Mutating a nanobody against acylphosphatase

The target is acylphosphatase from Bacillota: MTFKKKLRKFQNNYVSNKVKNTVIPKFKTSPIVRKKIIFSGKVQKVGFRFETFELANKLELKGYVKNTNNNTVELEVQGEEERIDFLIKNMINLKRAKVVDVEIVEIPLLEDESDFIIIKG

The starting binder is a nanobody, numbered sequentially along its chain: QVQLQESGGGLVQAGGSLRLSCAASGSISSRLTLGWYRQAPGKEREFVAGIDILDNTEYADSVKGRFTISRDNAKNTVYLQMNSLKPEDTAVYYCAVSSTWSRDPIEPSESRYPYWGQGTQVTVSS

Modelled complex:
Amino acid sequence: MTFKKKLRKFQNNYVSNKVKNTVIPKFKTSPIVRKKIIFSGKVQKVGFRFETFELANKLELKGYVKNTNNNTVELEVQGEEERIDFLIKNMINLKRAKVVDVEIVEIPLLEDESDFIIIKG
Amino acid sequence: QVQLQESGGGLVQAGGSLRLSCAASGSISSRLTLGWYRQAPGKEREFVAGIDILDNTEYADSVKGRFTISRDNAKNTVYLQMNSLKPEDTAVYYCAVSSTWSRDPIEPSESRYPYWGQGTQVTVSS
Repeated sequence: MTFKKKLRKFQNNYVSNKVKNTVIPKFKTSPIVRKKIIFSGKVQKVGFRFETFELANKLELKGYVKNTNNNTVELEVQGEEERIDFLIKNMINLKRAKVVDVEIVEIPLLEDESDFIIIKG
Repeated sequence: QVQLQESGGGLVQAGGSLRLSCAASGSISSRLTLGWYRQAPGKEREFVAGIDILDNTEYADSVKGRFTISRDNAKNTVYLQMNSLKPEDTAVYYCAVSSTWSRDPIEPSESRYPYWGQGTQVTVSS
């Protein structure tokens, strides 16, 4: 295991423990929607995708997160809208990052999606 | 689809108060930034107040200290409390929702707002 891989694993363990301790509010039932979301700012190489992944799974959301070639992070997320809003708020407030813009487009639901995953760029 | 419906407008004496409501039907996920705009007769539509997903607020200078924007996500509703009303506040008031959020000031150009209500008339008599 290289030094960089060992640092990445340590950072991932930190994020996992942070998300494990995050208090999830009781959500009111809301419509199931799918959104494509672009986060801009200082959002790459700061554990953004892994925190999105951990929190999305805790929120029982489906979809993916990936880095783009334009220094943004792309997220497709499906589930109850109140849970998606909570995810967005947490990612905007992530202290390790600096989100300066968010764009969102509602897109058609996918029927056979069982997971939330990280797509390697 | 998001549809927006304003209510609470009417005729009020100067110095009085009104509370506008904007009810959204459909998904609230389109409400990263929500705003109130107004248009007086013969004038261009102008920004009044905005609120974002983090509850940060912004106000036009002409209404600061007199108007308050708030929202209740459980009711899919945004409010504009208007106190100390003046005749120059007479206008049609519009609710608008943006599909974008920015850390910069909320006062975005109208082109950022894909969803608009039909407007509600507020008339302030002297």

All structures and binding effects here are calculated predictions, and only experiments could confirm them.

We begin with the starting nanobody as the reference and make R103L in CDR3. The binder's Arg103 hydrogen-bonds to the backbone of target Ile92 and Val99, and both rests against target Val100 and pairs with its backbone. The mutation is predicted to impair binding. No reliable binding geometry emerges, plausibly because leucine lacks arginine's long reach and side-chain hydrogen-bond donors.

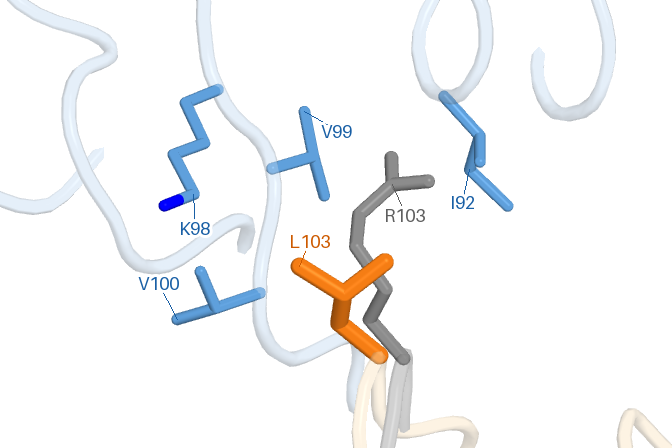
R103L beside target Ile92, Val99 and Val100, with the old side chain gray, the new one orange and target residues blue. In every panel, a dashed line is a polar contact in that particular model; the description keeps to bonds found in a majority of the models.

Step 2 is S29F+W101Y. In CDR1, Ser29 hydrogen-bonds to target Lys35 and Glu81. In CDR3, Trp101 lies against target Ile92 and the strand from Val99 to Val102, pairing with the backbone of Val102. This variant is far inferior by the score. Its placement is uncertain, and either the lost serine hydroxyl or the smaller ring at 101 could be responsible.

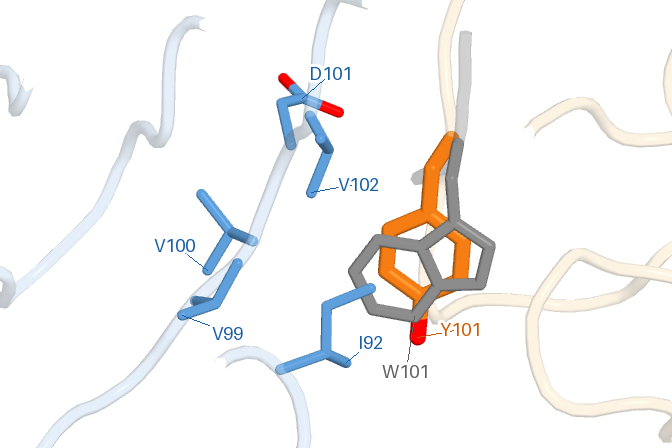
W101Y with target Ile92 and Val99 through Val102.

Next comes S29W+L54Y+S99L+T100F. Besides Ser29, this replaces Leu54 in CDR2, which contacts target Lys89 and Ile92; Ser99, which pairs with the backbone of target Ile104; and Thr100, which leans on target Glu103. Together they are predicted to impair binding severely. The model cannot place the binder with confidence, and four larger side chains may simply crowd the interface.

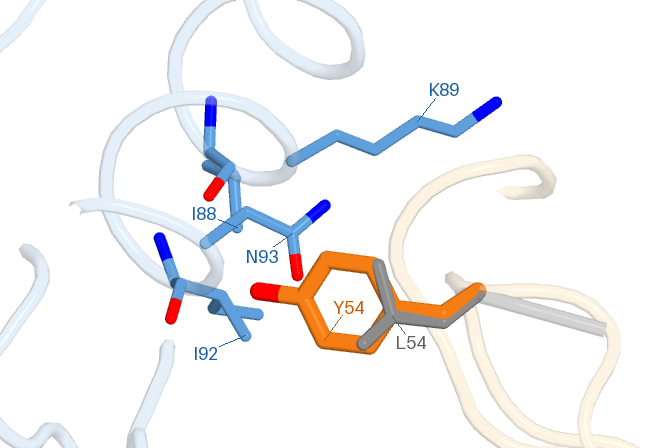
L54Y, overlaid on the reference pose, near target Ile88, Lys89, Ile92 and Asn93.

Step 4 stays within CDR1, with I28R+S29A+S30T+L32F. Ile28 grazes target Glu81, Ser29 bonds to target Lys35 and Glu81, Ser30 brushes the same pair, and Leu32 sits against target Ile104. By the score, the result is much inferior. Without a dependable pose, we cannot separate the missing hydroxyl at 29 from the added bulk around it.

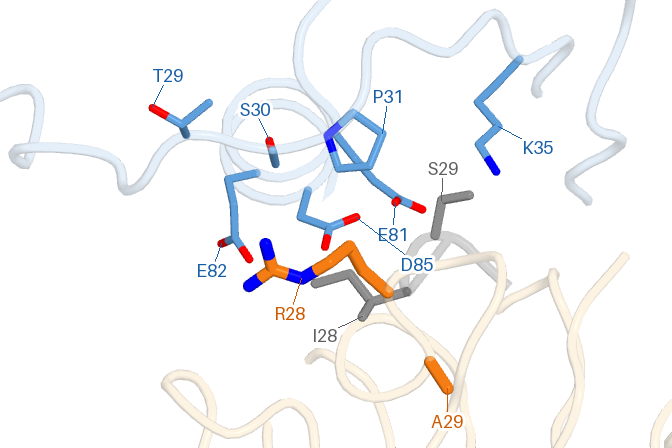
I28R and S29A, overlaid on the reference pose, near target Lys35, Glu81, Glu82 and Asp85.

Now consider S29V+L32M+T100L+R103L. It replaces the hydrogen-bonding Ser29 and Arg103, along with Leu32 and Thr100, which contact target Ile104 and Glu103 respectively. The combination is predicted to impair binding greatly, and no convincing complex forms. R103L was unfavorable alone, and the other mutations seem to compound the loss.

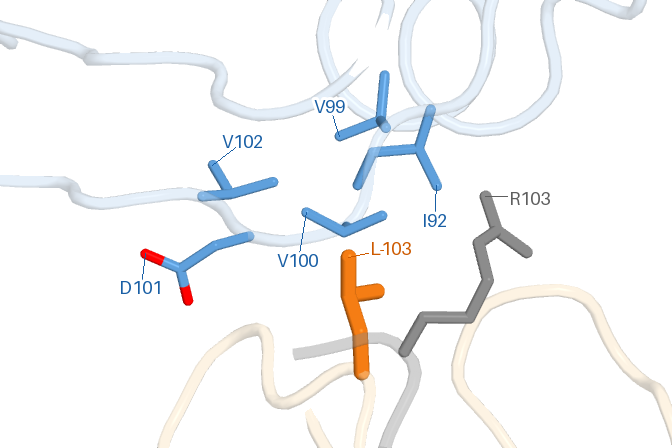
R103L with target Ile92 and Val99 through Val102.

Step 6, W101Y+R103L, changes two CDR3 residues that both contact target Ile92, Val99 and Val100. The pair is far inferior by the score, again with no trustworthy pose. Since the drop exceeds that of R103L alone, tyrosine probably carries its own cost, perhaps by covering less hydrophobic surface than tryptophan.

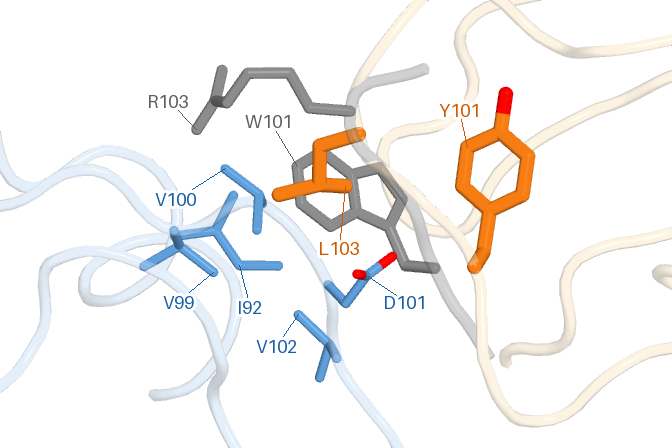
W101Y and R103L facing target Ile92 and Val99 through Val102.

In step 7 we make L32D+I53K, where Leu32 touches target Ile104 and Ile53, in CDR2, touches target Lys89. These mutations are predicted to impair binding sharply. The binding mode is unresolved, but aspartate is a poor partner for an isoleucine, and one lysine may repel another.

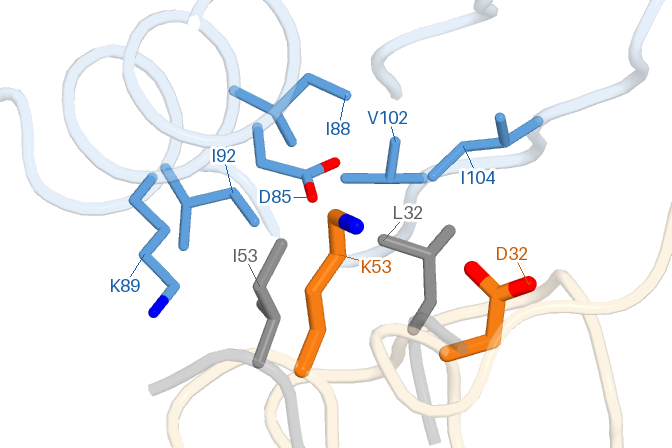
L32D and I53K near target Asp85, Ile88, Lys89, Ile92 and Ile104.

Step 8 is S99Y+R103P. Ser99 pairs with the backbone of target Ile104, while Arg103 bonds to target Ile92, Val99 and Val100. The variant is inferior by the score. Tyr99 keeps the backbone pairing, but Pro103 only rests on Val100, having neither a backbone NH nor a side-chain donor. The binder also loses the contacts of Ile53 and Ser102. Its Arg31 now touches target Asp85 and its Asp55 forms a salt bridge with target Lys89, apparently too little to compensate.

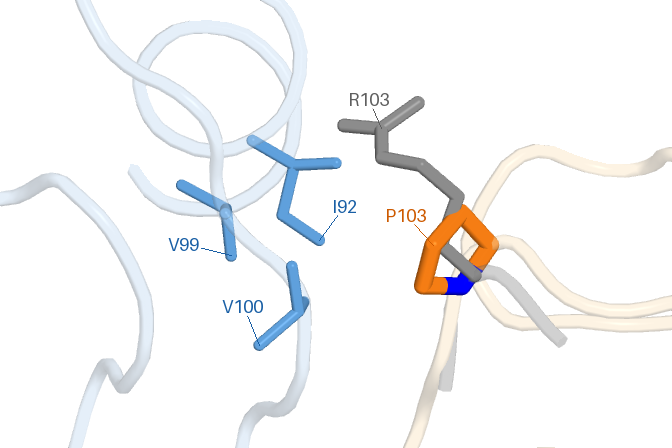
R103P beside target Ile92, Val99 and Val100.

We then try W101Q alone, replacing the ring that spans target Ile92 and the neighboring strand. It is predicted to impair binding heavily, and leaves no credible pose. A flexible, polar glutamine presumably cannot cover the hydrophobic patch between the target's helix and strand.

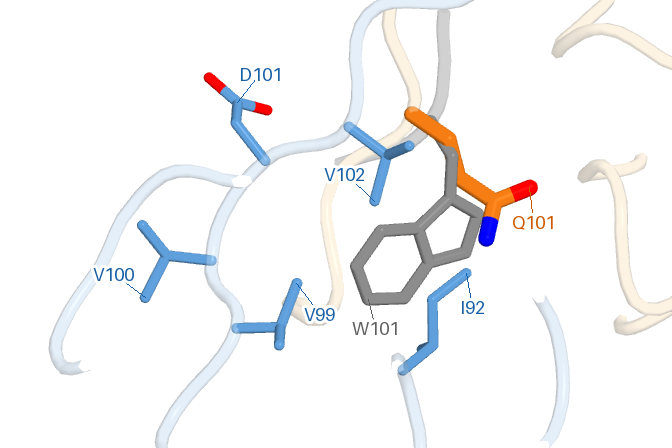
W101Q with target Ile92 and Val99 through Val102.

Step 10 is S99N, at the residue paired with the backbone of target Ile104. This mutation is predicted to improve binding, and the variant becomes the reference. Asn99 makes the same backbone hydrogen bond as serine did, so its contacts do not explain the gain.

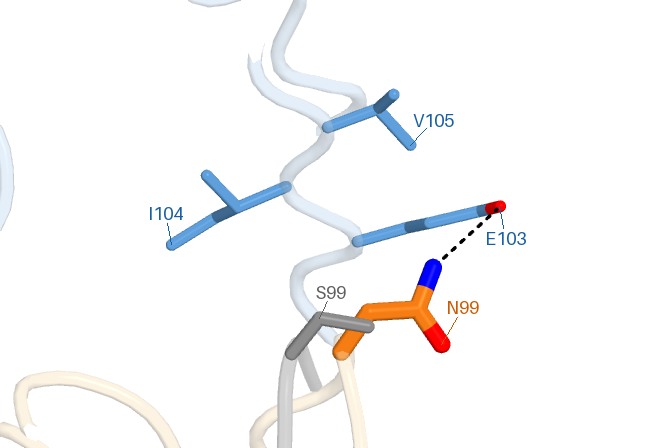
S99N alongside target Glu103, Ile104 and Val105.

On that background we make S27L+R31D+I53L+D55Y. In this reference, Ser27 skims target Glu106, Arg31 forms salt bridges with target Glu81, Glu82 and Asp85, Ile53 lies against target Ile88, and Asp55 has no lasting partner. The new design is far inferior by the score. Leu27 settles against target Glu106, Leu53 shifts to target Ile92, and Tyr55 brushes target Lys89. Asp31 gains a salt bridge with target Lys35 but sits near the like-charged Asp85, making repulsion one likely contributor.

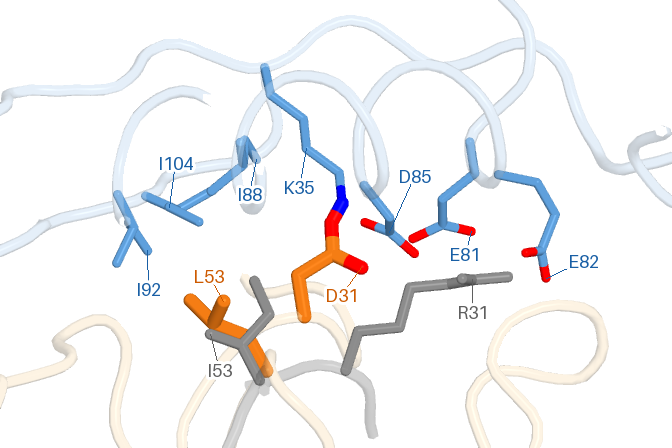
R31D and I53L with target Lys35, Glu81, Glu82, Asp85, Ile88 and Ile92.

Step 12 is S29G+R31Q+L32F+I53L. Ser29 now only grazes target Glu81, Arg31 holds its salt bridges, and Leu32 and Ile53 rest on target Ile104 and Ile88. The set is predicted to impair binding. Gln31 hydrogen-bonds to target Lys35 and Asp85 and touches Ile104, and the binder's Ser30 bonds to target Glu81. However, Gly29 and Leu53 make only glancing contacts and Phe32 makes no steady one, so looser packing may be the cost.

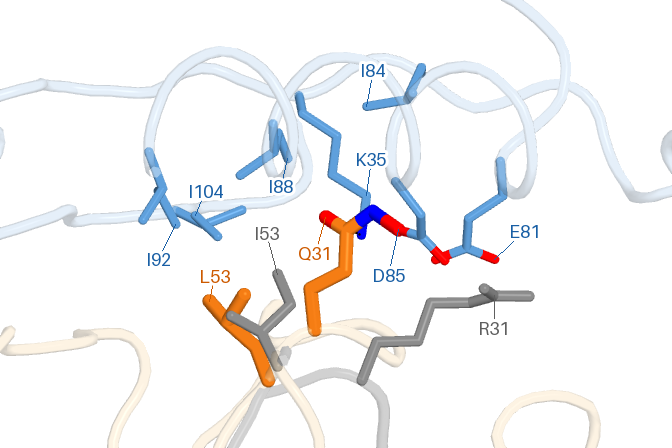
R31Q and I53L near target Lys35, Glu81, Asp85, Ile88, Ile92 and Ile104.

With S102D+R103S, we replace a serine that hydrogen-bonds to target Asp101 and the arginine that reaches the backbone of target Ile92 and Val99. The score rates this variant as much inferior, and its pose is unreliable. The new aspartate would likely face another negative charge, while serine is too short to stand in for arginine.

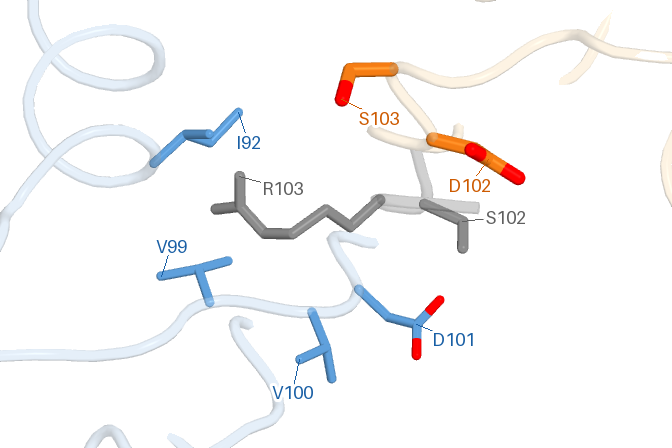
S102D and R103S, overlaid on the reference pose, near target Ile92, Val99, Val100 and Asp101.

Step 14 is R31Q+N99P. Arg31 engages the acidic residues of the target's helix, and Asn99 pairs with target Ile104. Predicted binding is essentially unchanged, so we keep the reference. Gln31 has no steady partner, but Ser29 bonds to target Glu81, and Pro99 adds packing against Ile104. It also keeps the backbone bond, presumably through its carbonyl. The salt bridges of Arg31 thus appear replaceable.

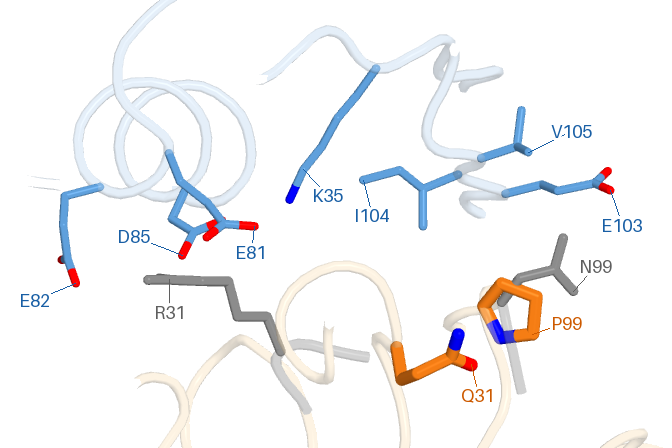
R31Q and N99P with target Glu81, Glu82, Asp85 and Glu103 through Val105.

Next is R31N+W101R, which exchanges that same salt-bridging arginine and the tryptophan lying over target Ile92 and Val102. It is predicted to impair binding profoundly, with no well-defined complex. Because Arg31 could be replaced in the previous step, suspicion falls mainly on putting a charge in place of the hydrophobic ring.

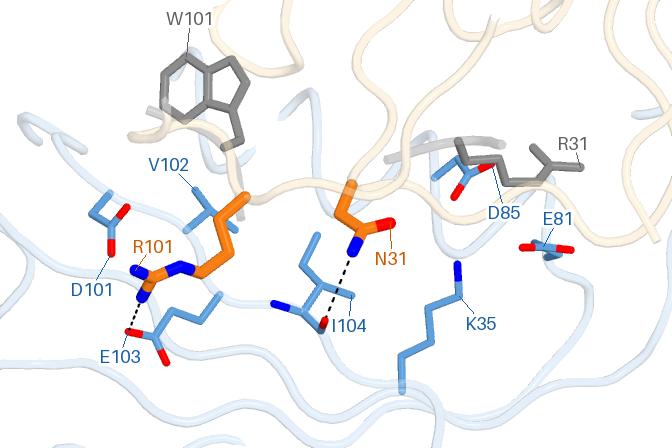
R31N and W101R near target Glu81, Asp85 and Asp101 through Ile104.

Step 16 is I53L+T100R, where Ile53 contacts target Ile88 and Thr100 contacts target Glu103. This design is superior by the score and takes over as the reference. Leu53 moves onto target Ile92, while Arg100 keeps the Glu103 contact and adds a salt bridge with target Asp101. A positive charge plausibly suits this acidic side of the strand, though we cannot divide the credit between the two mutations.

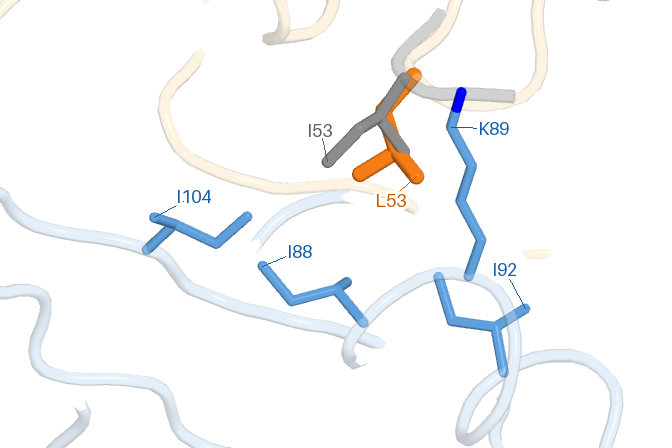
I53L among target Ile88, Lys89, Ile92 and Ile104.

From there we make I28L+R31Q+L32P+P105G. Ile28 and Pro105 have no stable target contact, Arg31 bridges to target Glu81, Glu82 and Asp85, and Leu32 lies on target Ile104. The four together are predicted to improve binding and are carried forward. Of the new residues, only Pro32 steadily touches the target, still at Ile104. Elsewhere, Leu54 loses its contact with target Ile92, but Ser27 now hydrogen-bonds to target Glu81, and Ser29 to target Lys35 and Glu81. A reshaped CDR1 may present these serines better, although no single mutation is isolated.

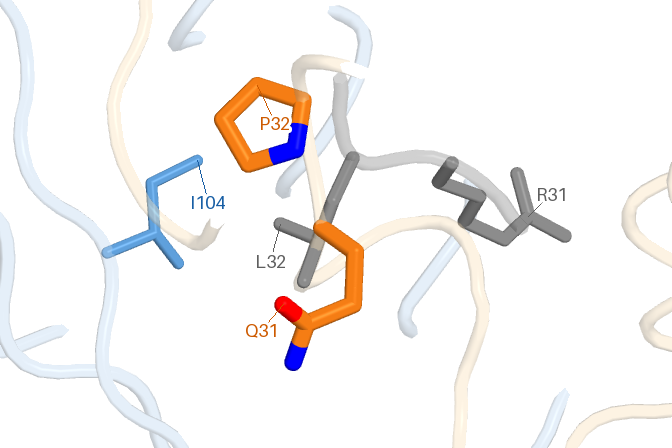
R31Q and L32P near target Ile104, with the earlier binder overlaid on the new pose.

Step 18 is W101F, at the tryptophan that contacts target Ile92 and Val99 through Val102. Phenylalanine is inferior by the score. It retains Ile92 and Val102, including the backbone bond, but loses Val99, Val100 and Asp101. Although Arg100 gains a salt bridge with target Glu103, the smaller ring seems to leave too much of the patch uncovered.

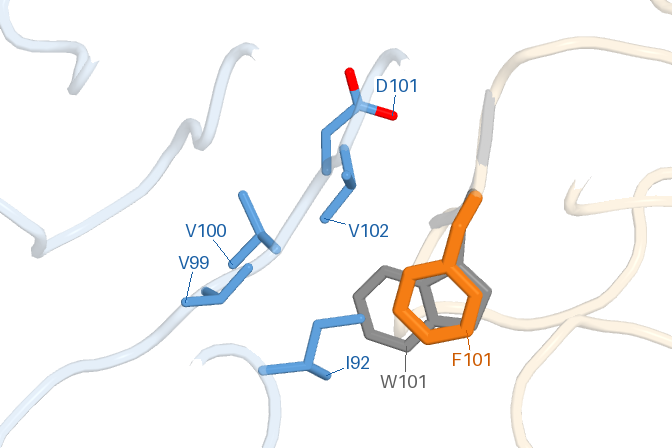
W101F with target Ile92 and Val99 through Val102.

The best design overall is therefore the one from step 17, carrying I28L+R31Q+L32P+I53L+S99N+T100R+P105G. It is far superior to the start by the score, and its interface is modelled with confidence.

Its sequence is: QVQLQESGGGLVQAGGSLRLSCAASGSLSSQPTLGWYRQAPGKEREFVAGIDLLDNTEYADSVKGRFTISRDNAKNTVYLQMNSLKPEDTAVYYCAVSNRWSRDGIEPSESRYPYWGQGTQVTVSS

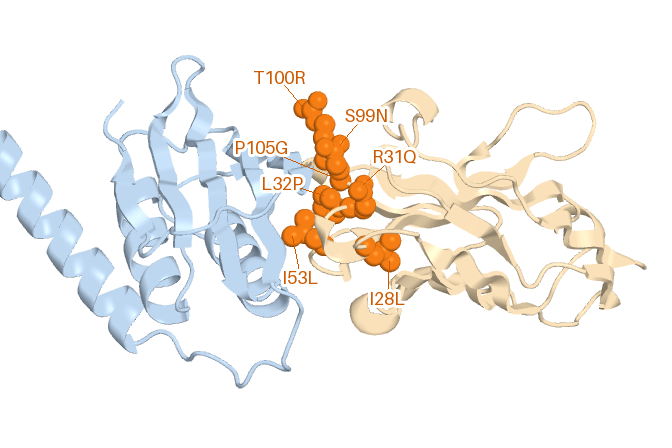
The final complex, with the target pale blue, the binder pale orange and side chains that differ from the start as orange spheres.

So what does this target want? Above all, the predictions favor a CDR3 that pairs with the target's strand, joining binder positions 99, 101 and 103 to the backbone of target Ile104, Val102 and Val100. Position 101 calls for tryptophan's broad ring over the patch around target Ile92 and Val102, and position 103 for arginine's reach to the backbone of target Ile92 and Val99. Every variant that replaces either one scores lower. Asparagine is favored at 99, and in the final model it makes an additional hydrogen bond to the backbone of target Ile104. Arginine at 100 complements target Asp101 and Glu103.

Around that core, the predictions favor nonpolar side chains of modest size, with binder Pro32 on target Ile104 and binder Leu53 on target Ile92. Serines at binder positions 27, 29 and 30 serve the charged patch of target Lys35, Glu81 and Asp85, while position 31 need not form salt bridges. These preferences are less certain, because the mutations behind them came in groups. With the same caution, the predictions argue against losing the hydroxyl at 29, putting charges at 32 and 53, or placing acidic residues opposite target Asp85 and Asp101.